# Minibinder edits against a Candidatus Collierbacteria hemerythrin

The target is hemerythrin from Candidatus Collierbacteria.

Target sequence: MLYMPILTWTKENSVGVKEIDLQHQKMFSIINDLYDSMVVFKAHEGIDEVIESLVDYADFHFKTEEKYFEKFDYEEKEVHEAIHQEYRDEVKRLTEKKGEGVGVEVSYDIFDFLQKWWVGHINFEDKKYTECFNSHGLS

Starting binder: MTEEERELLNGRVGFSIIKLAVRLGLSSKDIEEIHEDIEEFLEGVPTDEELAEFVERMIAEIEALARRR

In silico complex, binder last:
Amino acid sequence: MLYMPILTWTKENSVGVKEIDLQHQKMFSIINDLYDSMVVFKAHEGIDEVIESLVDYADFHFKTEEKYFEKFDYEEKEVHEAIHQEYRDEVKRLTEKKGEGVGVEVSYDIFDFLQKWWVGHINFEDKKYTECFNSHGLS
Amino acid sequence: MTEEERELLNGRVGFSIIKLAVRLGLSSKDIEEIHEDIEEFLEGVPTDEELAEFVERMIAEIEALARRR
């Protein structure tokens, strides 16, 4: 049986902007690393470092998008940035809960949230800015 | 199949068992005990038949624990 990553980026995930598509692929890669760390029960000690990398990269990625929202005066800028803030708040809540030692299940809640949020956000919210970005010469 | 590939595939099964326990709302203590049981079982490098029997036992245990809530 062939091993496959839990998330695979395909052209159907594209938002029509190469720089952003590459960052989305990196986000999937980090989520796949988290999953792989969790399924290797002997080496679960590295989970906190992978989560920290994900938090850092997500912030970098949001700042890239938000820079373009401002530069191009994206119509839905405020709504989209509010969605990014809701993500930050939920990740903060979950990671604080994990740091309190509540239980091993928190890591599984974190993974479930990340997997669902990123796939949904990329396929729905991020595709809304394609026309704006492309009309300003970014593709 | 390499030993690394088998370990990852077996680990995916263990992950799914925990997700079921979390989804059914088992207590943190029960989930931690299940996690420890899975870790210990997987260290033994189970055969496919041993893994299937383990999964059946764990699902039955999880469902029984969920009914007691």

All structures and binding effects described here come from computation rather than measurement.

## Glycine in place of His35

Scoring of the Gly35 design places its predicted binding far below the running best, initially the starting binder. His35, on binder helix 2, lies against target Phe41, Val104 and Tyr108 and hydrogen-bonds to that tyrosine. Glycine offers no side chain and may also loosen the helix, and no reliable complex emerges.

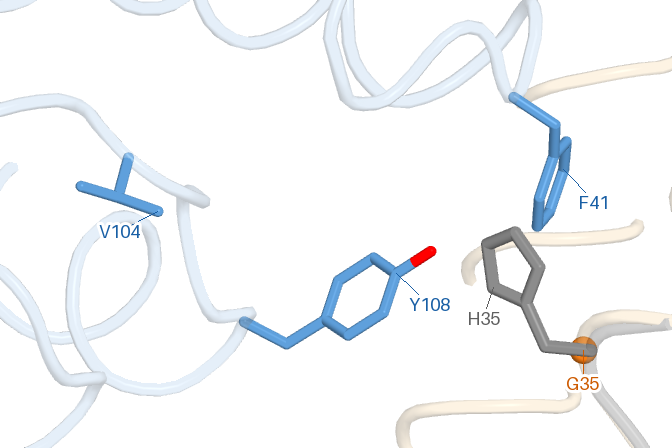
Glycine in place of binder His35 near target Phe41, Val104 and Tyr108, with the old side chain gray, the new residue orange and the target blue. Only one of the repeated predictions is pictured each time, with dashes for its possible hydrogen bonds; the text goes by what most predictions agree on, which may be fewer bonds.

## Leucine in place of Phe15, tyrosine in place of Lys19

This design is likely to bind far less avidly than the running best. On binder helix 1, Phe15 nestles among target Tyr35, Met38, Val39, Tyr108 and Phe111, while Lys19 forms a salt bridge with target Asp112. The edits remove an aromatic ring and a charge, and either could explain why no convincing binding arrangement is found.

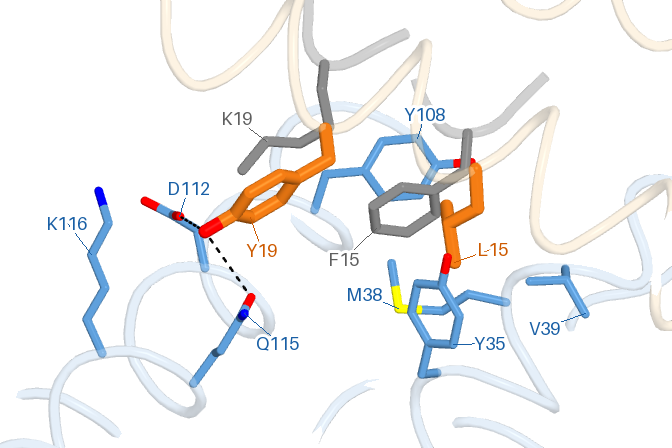
Leucine in place of binder Phe15 and tyrosine in place of Lys19, near target Tyr35, Tyr108 and Asp112.

## Valine in place of Phe15, glycine in place of Ser28

This design is predicted to be a far worse binder than the running best, and its placement is uncertain. Valine probably underfills the site of binder Phe15, while glycine lacks the hydroxyl that links Ser28, on helix 2, to target Glu105. The two losses cannot be separated here.

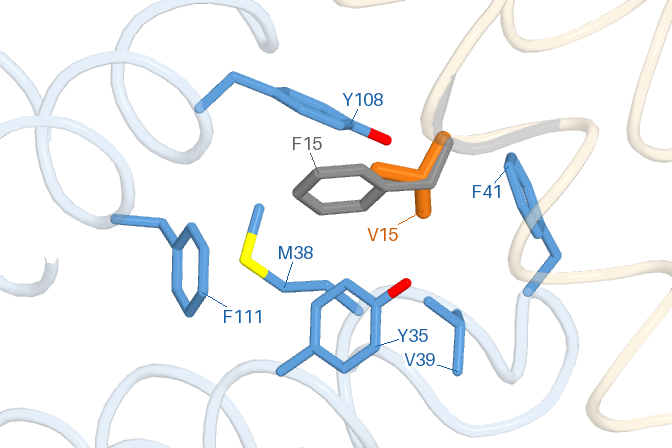
Valine in place of binder Phe15, laid onto the earlier design's pose near target Tyr35, Tyr108 and Phe111.

## Tyrosine in place of Leu8

Against the target, the Tyr8 form performs far better in the predictions and becomes the running best. Leu8, on binder helix 1, touches target Tyr3. Tyrosine instead rests against target Asp36 and Val39 and hydrogen-bonds to Asp36, so a ring with a polar tip seems to suit this mixed surface. Binder Leu9 now meets target Tyr3, and binder Arg12 gains a hydrogen bond to target Tyr35.

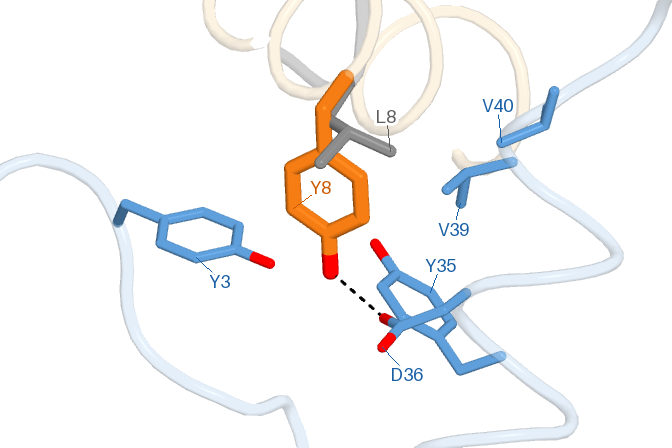
Tyrosine in place of binder Leu8, near target Tyr3, Asp36 and Val39.

## Phenylalanine in place of Leu9, asparagine in place of His35

The computed effect of this pair on binding is severely detrimental, leaving no dependable model of the complex. Asparagine can form hydrogen bonds but lacks the ring that binder His35 sets against target Phe41, His44, Val104 and Tyr108. That fits the glycine result, although binder Phe9 might also crowd target Tyr3.

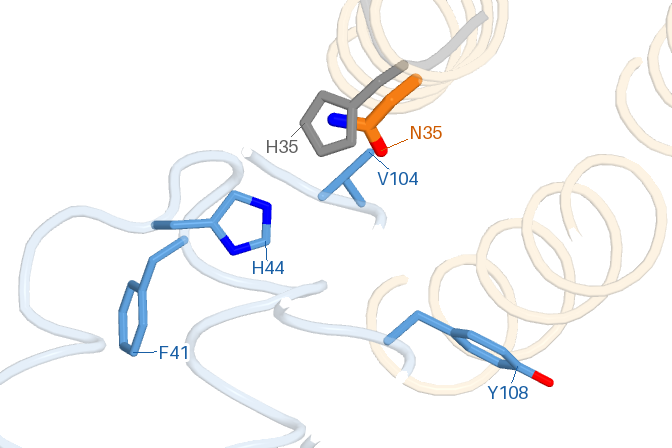
Asparagine in place of binder His35, near target Phe41, His44, Val104 and Tyr108.

## Alanine in place of Leu9, glycine in place of Glu36

With these edits, predicted binding stays about where it was, and neither is kept. Binder Ala9 still reaches target Tyr3, and binder position 36, on helix 2, has no lasting target contact before or after. Binder His35 loses its hydrogen bond to target Tyr108, suggesting that its packing matters more than that bond.

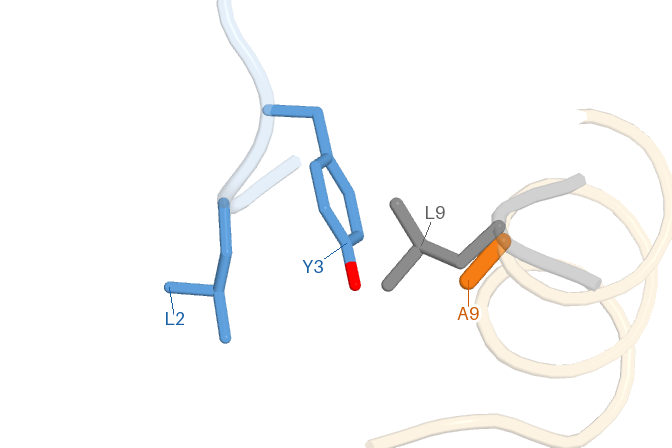
Alanine in place of binder Leu9, near target Leu2 and Tyr3.

## Leucine in place of Tyr8, lysine in place of Met58

Scoring of this design places its predicted binding below the running best. Binder Leu8 returns to target Tyr3, giving up the contacts with target Asp36 and Val39. Binder Leu9 loses its target contact, and His35 its hydrogen bond. The reversion is the likelier cause, since binder position 58, on helix 3, stays clear of the target, though an effect on the fold remains possible.

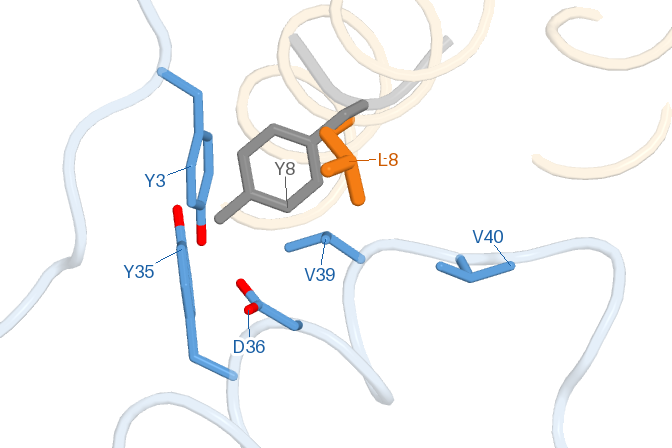
Leucine in place of binder Tyr8, near target Tyr3, Asp36 and Val39.

## Tryptophan in place of Phe15, valine in place of Leu42

This design is likely to bind far less avidly than the running best, and it finds no credible position on the target. Tryptophan may be too bulky for the site of binder Phe15. Valine also shortens the helix 2 side chain that leans on target Phe41, so neither edit can take the blame alone.

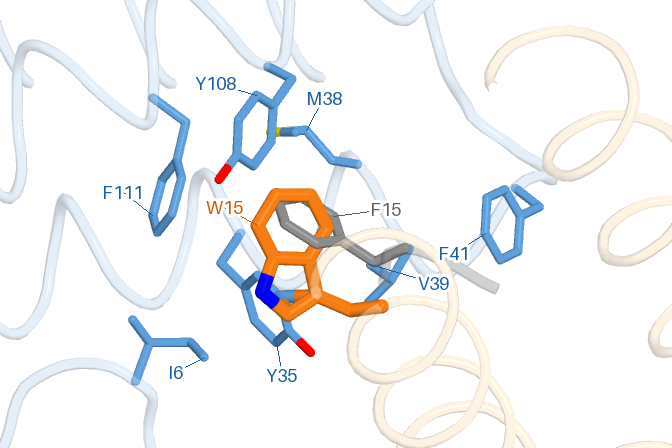
Tryptophan in place of binder Phe15, near target Tyr35, Met38, Tyr108 and Phe111.

## Valine in place of Phe15

The Val15 design is predicted to be a far worse binder than the running best. This edit alone is enough to leave the modelled complex unreliable. Valine is hydrophobic, but probably too short to span the target surface from Tyr35 to Phe111 as the binder's phenylalanine does.

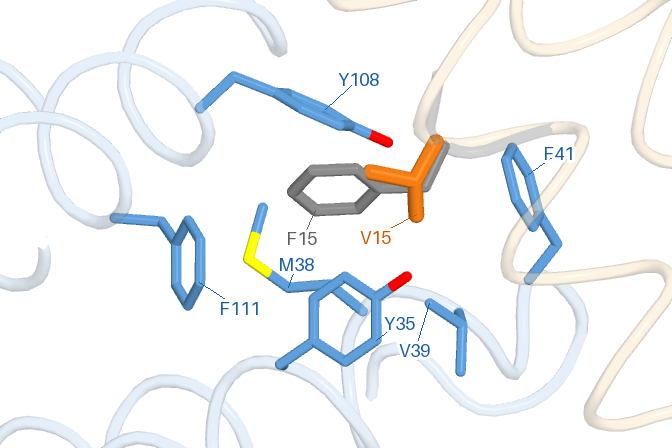
Valine in place of binder Phe15, laid onto the earlier design's pose near target Met38, Val39 and Phe111.

## Tyrosine in place of Glu7, isoleucine in place of Val22

Against the target, this form is expected to perform better, and it becomes the running best. On binder helix 1, Glu7 has no persistent target contact, whereas Tyr7 meets target Val40 and Lys42 and hydrogen-bonds to the Lys42 backbone. Binder Ile22 keeps valine's contact with target Glu105 and also reaches Tyr108. Either could supply the gain, which comes despite binder Arg12 losing its hydrogen bond to target Tyr35.

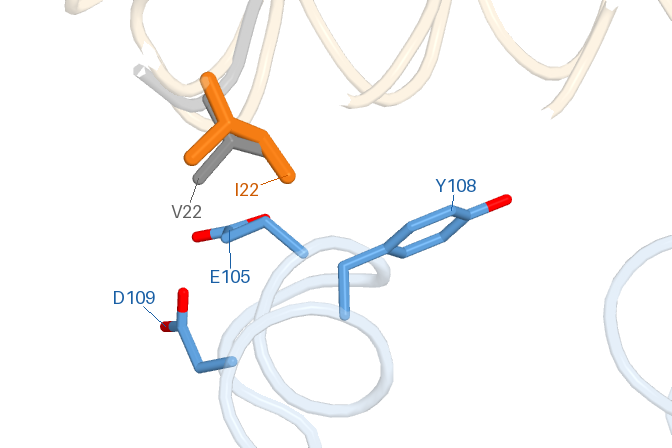
Isoleucine in place of binder Val22, near target Glu105, Tyr108 and Asp109.

## Glutamine in place of Glu5, lysine in place of Arg12

The modelled effect of these helix 1 edits on binding is detrimental. Binder Arg12 touches target Tyr3 and Tyr35 and hydrogen-bonds to the backbone of target Met4, but lysine keeps only the Tyr35 contact. Positive charge alone apparently cannot reproduce arginine's interactions. Binder Gln5 also loses glutamate's contact with target Leu2, which may share the cost.

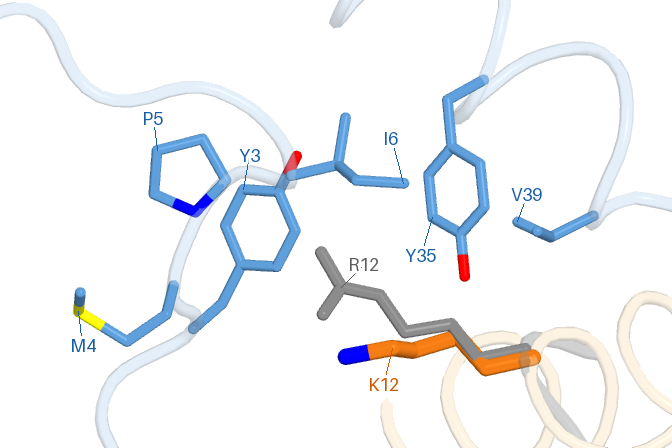
Lysine in place of binder Arg12, near target Tyr3, Met4 and Tyr35.

## Glutamine in place of Tyr7, aspartate in place of Glu39

With this pair, predicted binding gets worse. Binder Gln7 loses the contacts with target Val40 and Lys42, and binder Arg12 slips off target Tyr3. On helix 2, binder Asp39 still touches target Phe41 and Lys42 and even adds a hydrogen bond to the Lys42 backbone. An extra hydrogen bond thus guarantees no gain, and the responsible edit is unclear.

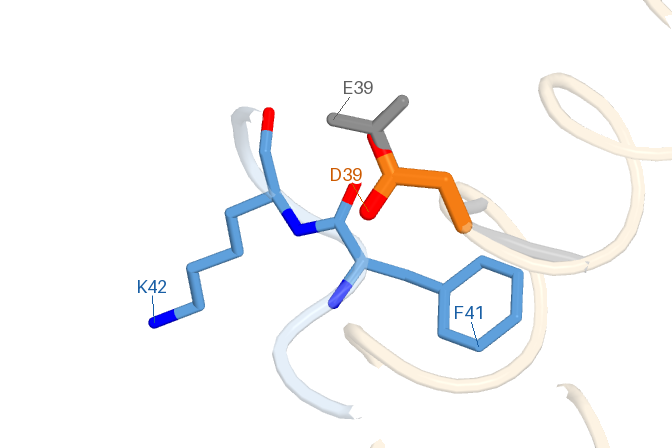
Aspartate in place of binder Glu39, near target Phe41 and Lys42.

## Lysine in place of Tyr7, glutamine in place of Lys19

Scoring of this design places its predicted binding above the running best, and both edits carry forward. Binder Lys7 makes no sustained target contact, while Gln19 gives up the salt bridge to target Asp112 and only grazes Tyr108. Binder Ile18 and Glu39 lose contact with target Phe41 and Lys42, respectively. These losses do not explain the gain, but they suggest that neither Tyr7 nor the salt bridge is essential.

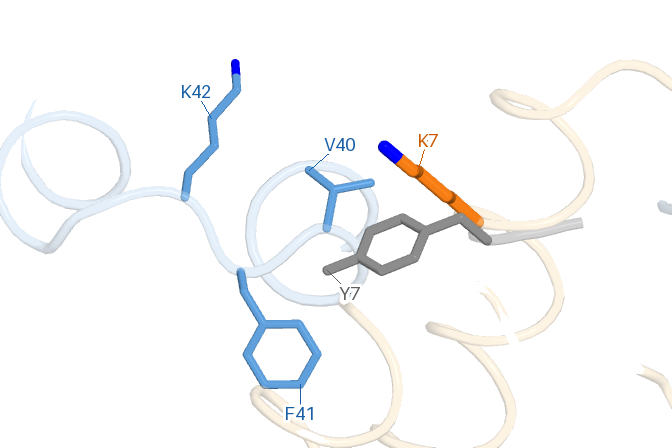
Lysine in place of binder Tyr7, near target Val40, Phe41 and Lys42.

## Alanine in place of Leu9, glutamine in place of Arg12

This design is likely to bind about as well as the running best, which stays unchanged. Binder Ala9 leaves target Tyr3. Binder Gln12 trades the hydrogen bond to the target's Met4 backbone for one to target Tyr35, and touches both Tyr35 and Val39. These contacts may compensate, so position 12 does not seem to need a charge.

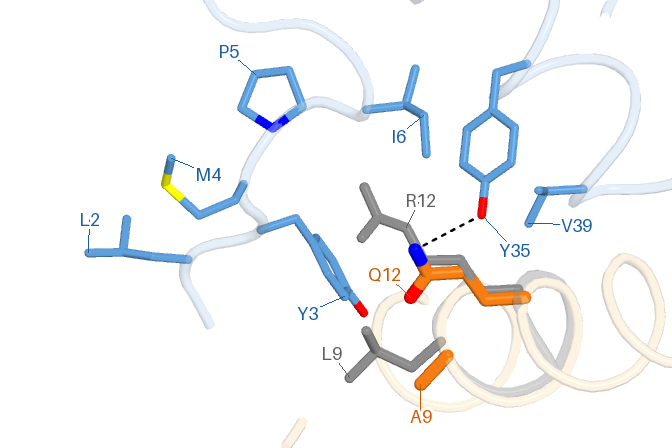
Glutamine in place of binder Arg12 and alanine in place of Leu9, near target Tyr3, Met4, Tyr35 and Val39.

## Valine in place of Ile31, tryptophan in place of Ile38

This design is predicted to be a worse binder than the running best. On binder helix 2, Ile31 rests against target Glu105, whereas the shorter valine only brushes Val104 and Glu105. Binder Trp38, despite its size, loses isoleucine's contact with target Phe41. Poorer fit at either site could outweigh the contacts binder Arg12 gains with target Tyr35 and Val39.

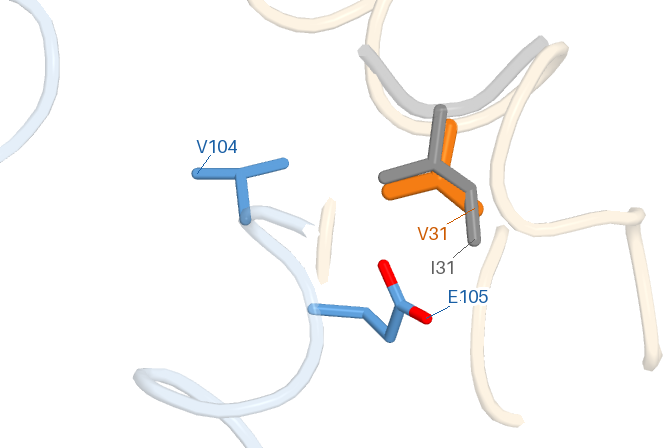
Valine in place of binder Ile31, near target Val104 and Glu105.

## Lysine in place of Ile22

Against the target, the Lys22 form is expected to perform worse than the running best. Binder Lys22 keeps the contact with target Tyr108, loses Glu105 and forms salt bridges with target Asp109 and Asp112. Binder Arg12, Gln19 and Glu32 also gain hydrogen bonds. Exposed polar pairs compete with water, so they may not repay the loss of isoleucine's compact packing.

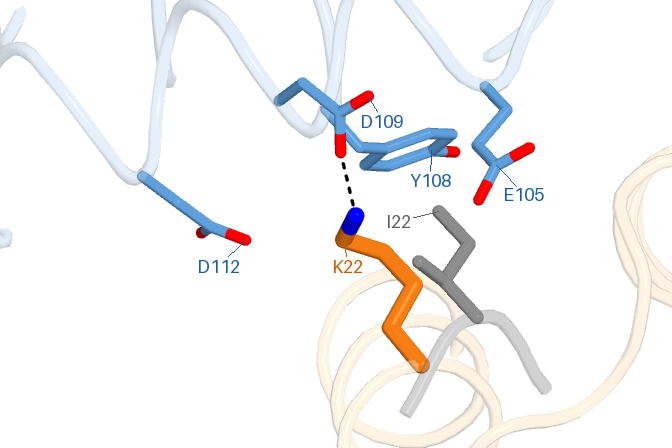
Lysine in place of binder Ile22, near target Glu105, Tyr108, Asp109 and Asp112.

## The overall best design

The best design has lysine in place of Glu7, tyrosine in place of Leu8, glutamine in place of Lys19 and isoleucine in place of Val22. Its interface is confidently modelled, and its predicted binding is far better than the starting binder's.

Final binder: MTEEERKYLNGRVGFSIIQLAIRLGLSSKDIEEIHEDIEEFLEGVPTDEELAEFVERMIAEIEALARRR

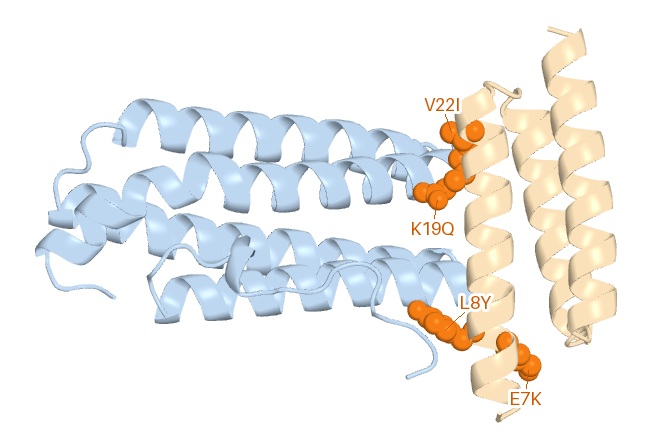
The final complex, with the target pale blue, the binder pale orange and side chains that differ from the start as orange spheres.

## What this target wants

The predictions favor phenylalanine at binder position 15, among target Tyr35, Met38, Val39, Tyr108 and Phe111, and histidine at 35, against target Phe41, Val104 and Tyr108. Every design replacing either fares far worse. Tyrosine at binder position 8, hydrogen-bonded to target Asp36, gives the clearest gain.

Around these anchors, they favor aliphatic binder residues: Ile18 and Ile22 against target Tyr108, Ile31 against Glu105, and Ile38 and Leu42 against Phe41, though most lack an individual test. Binder position 12 accepts arginine or, alongside Ala9, glutamine, each hydrogen-bonding to the target. Binder positions 7, 9 and 19 look more flexible.

The predictions argue against resizing binder Phe15, removing the ring of His35, or trading close hydrophobic packing for salt bridges to target Asp109 and Asp112.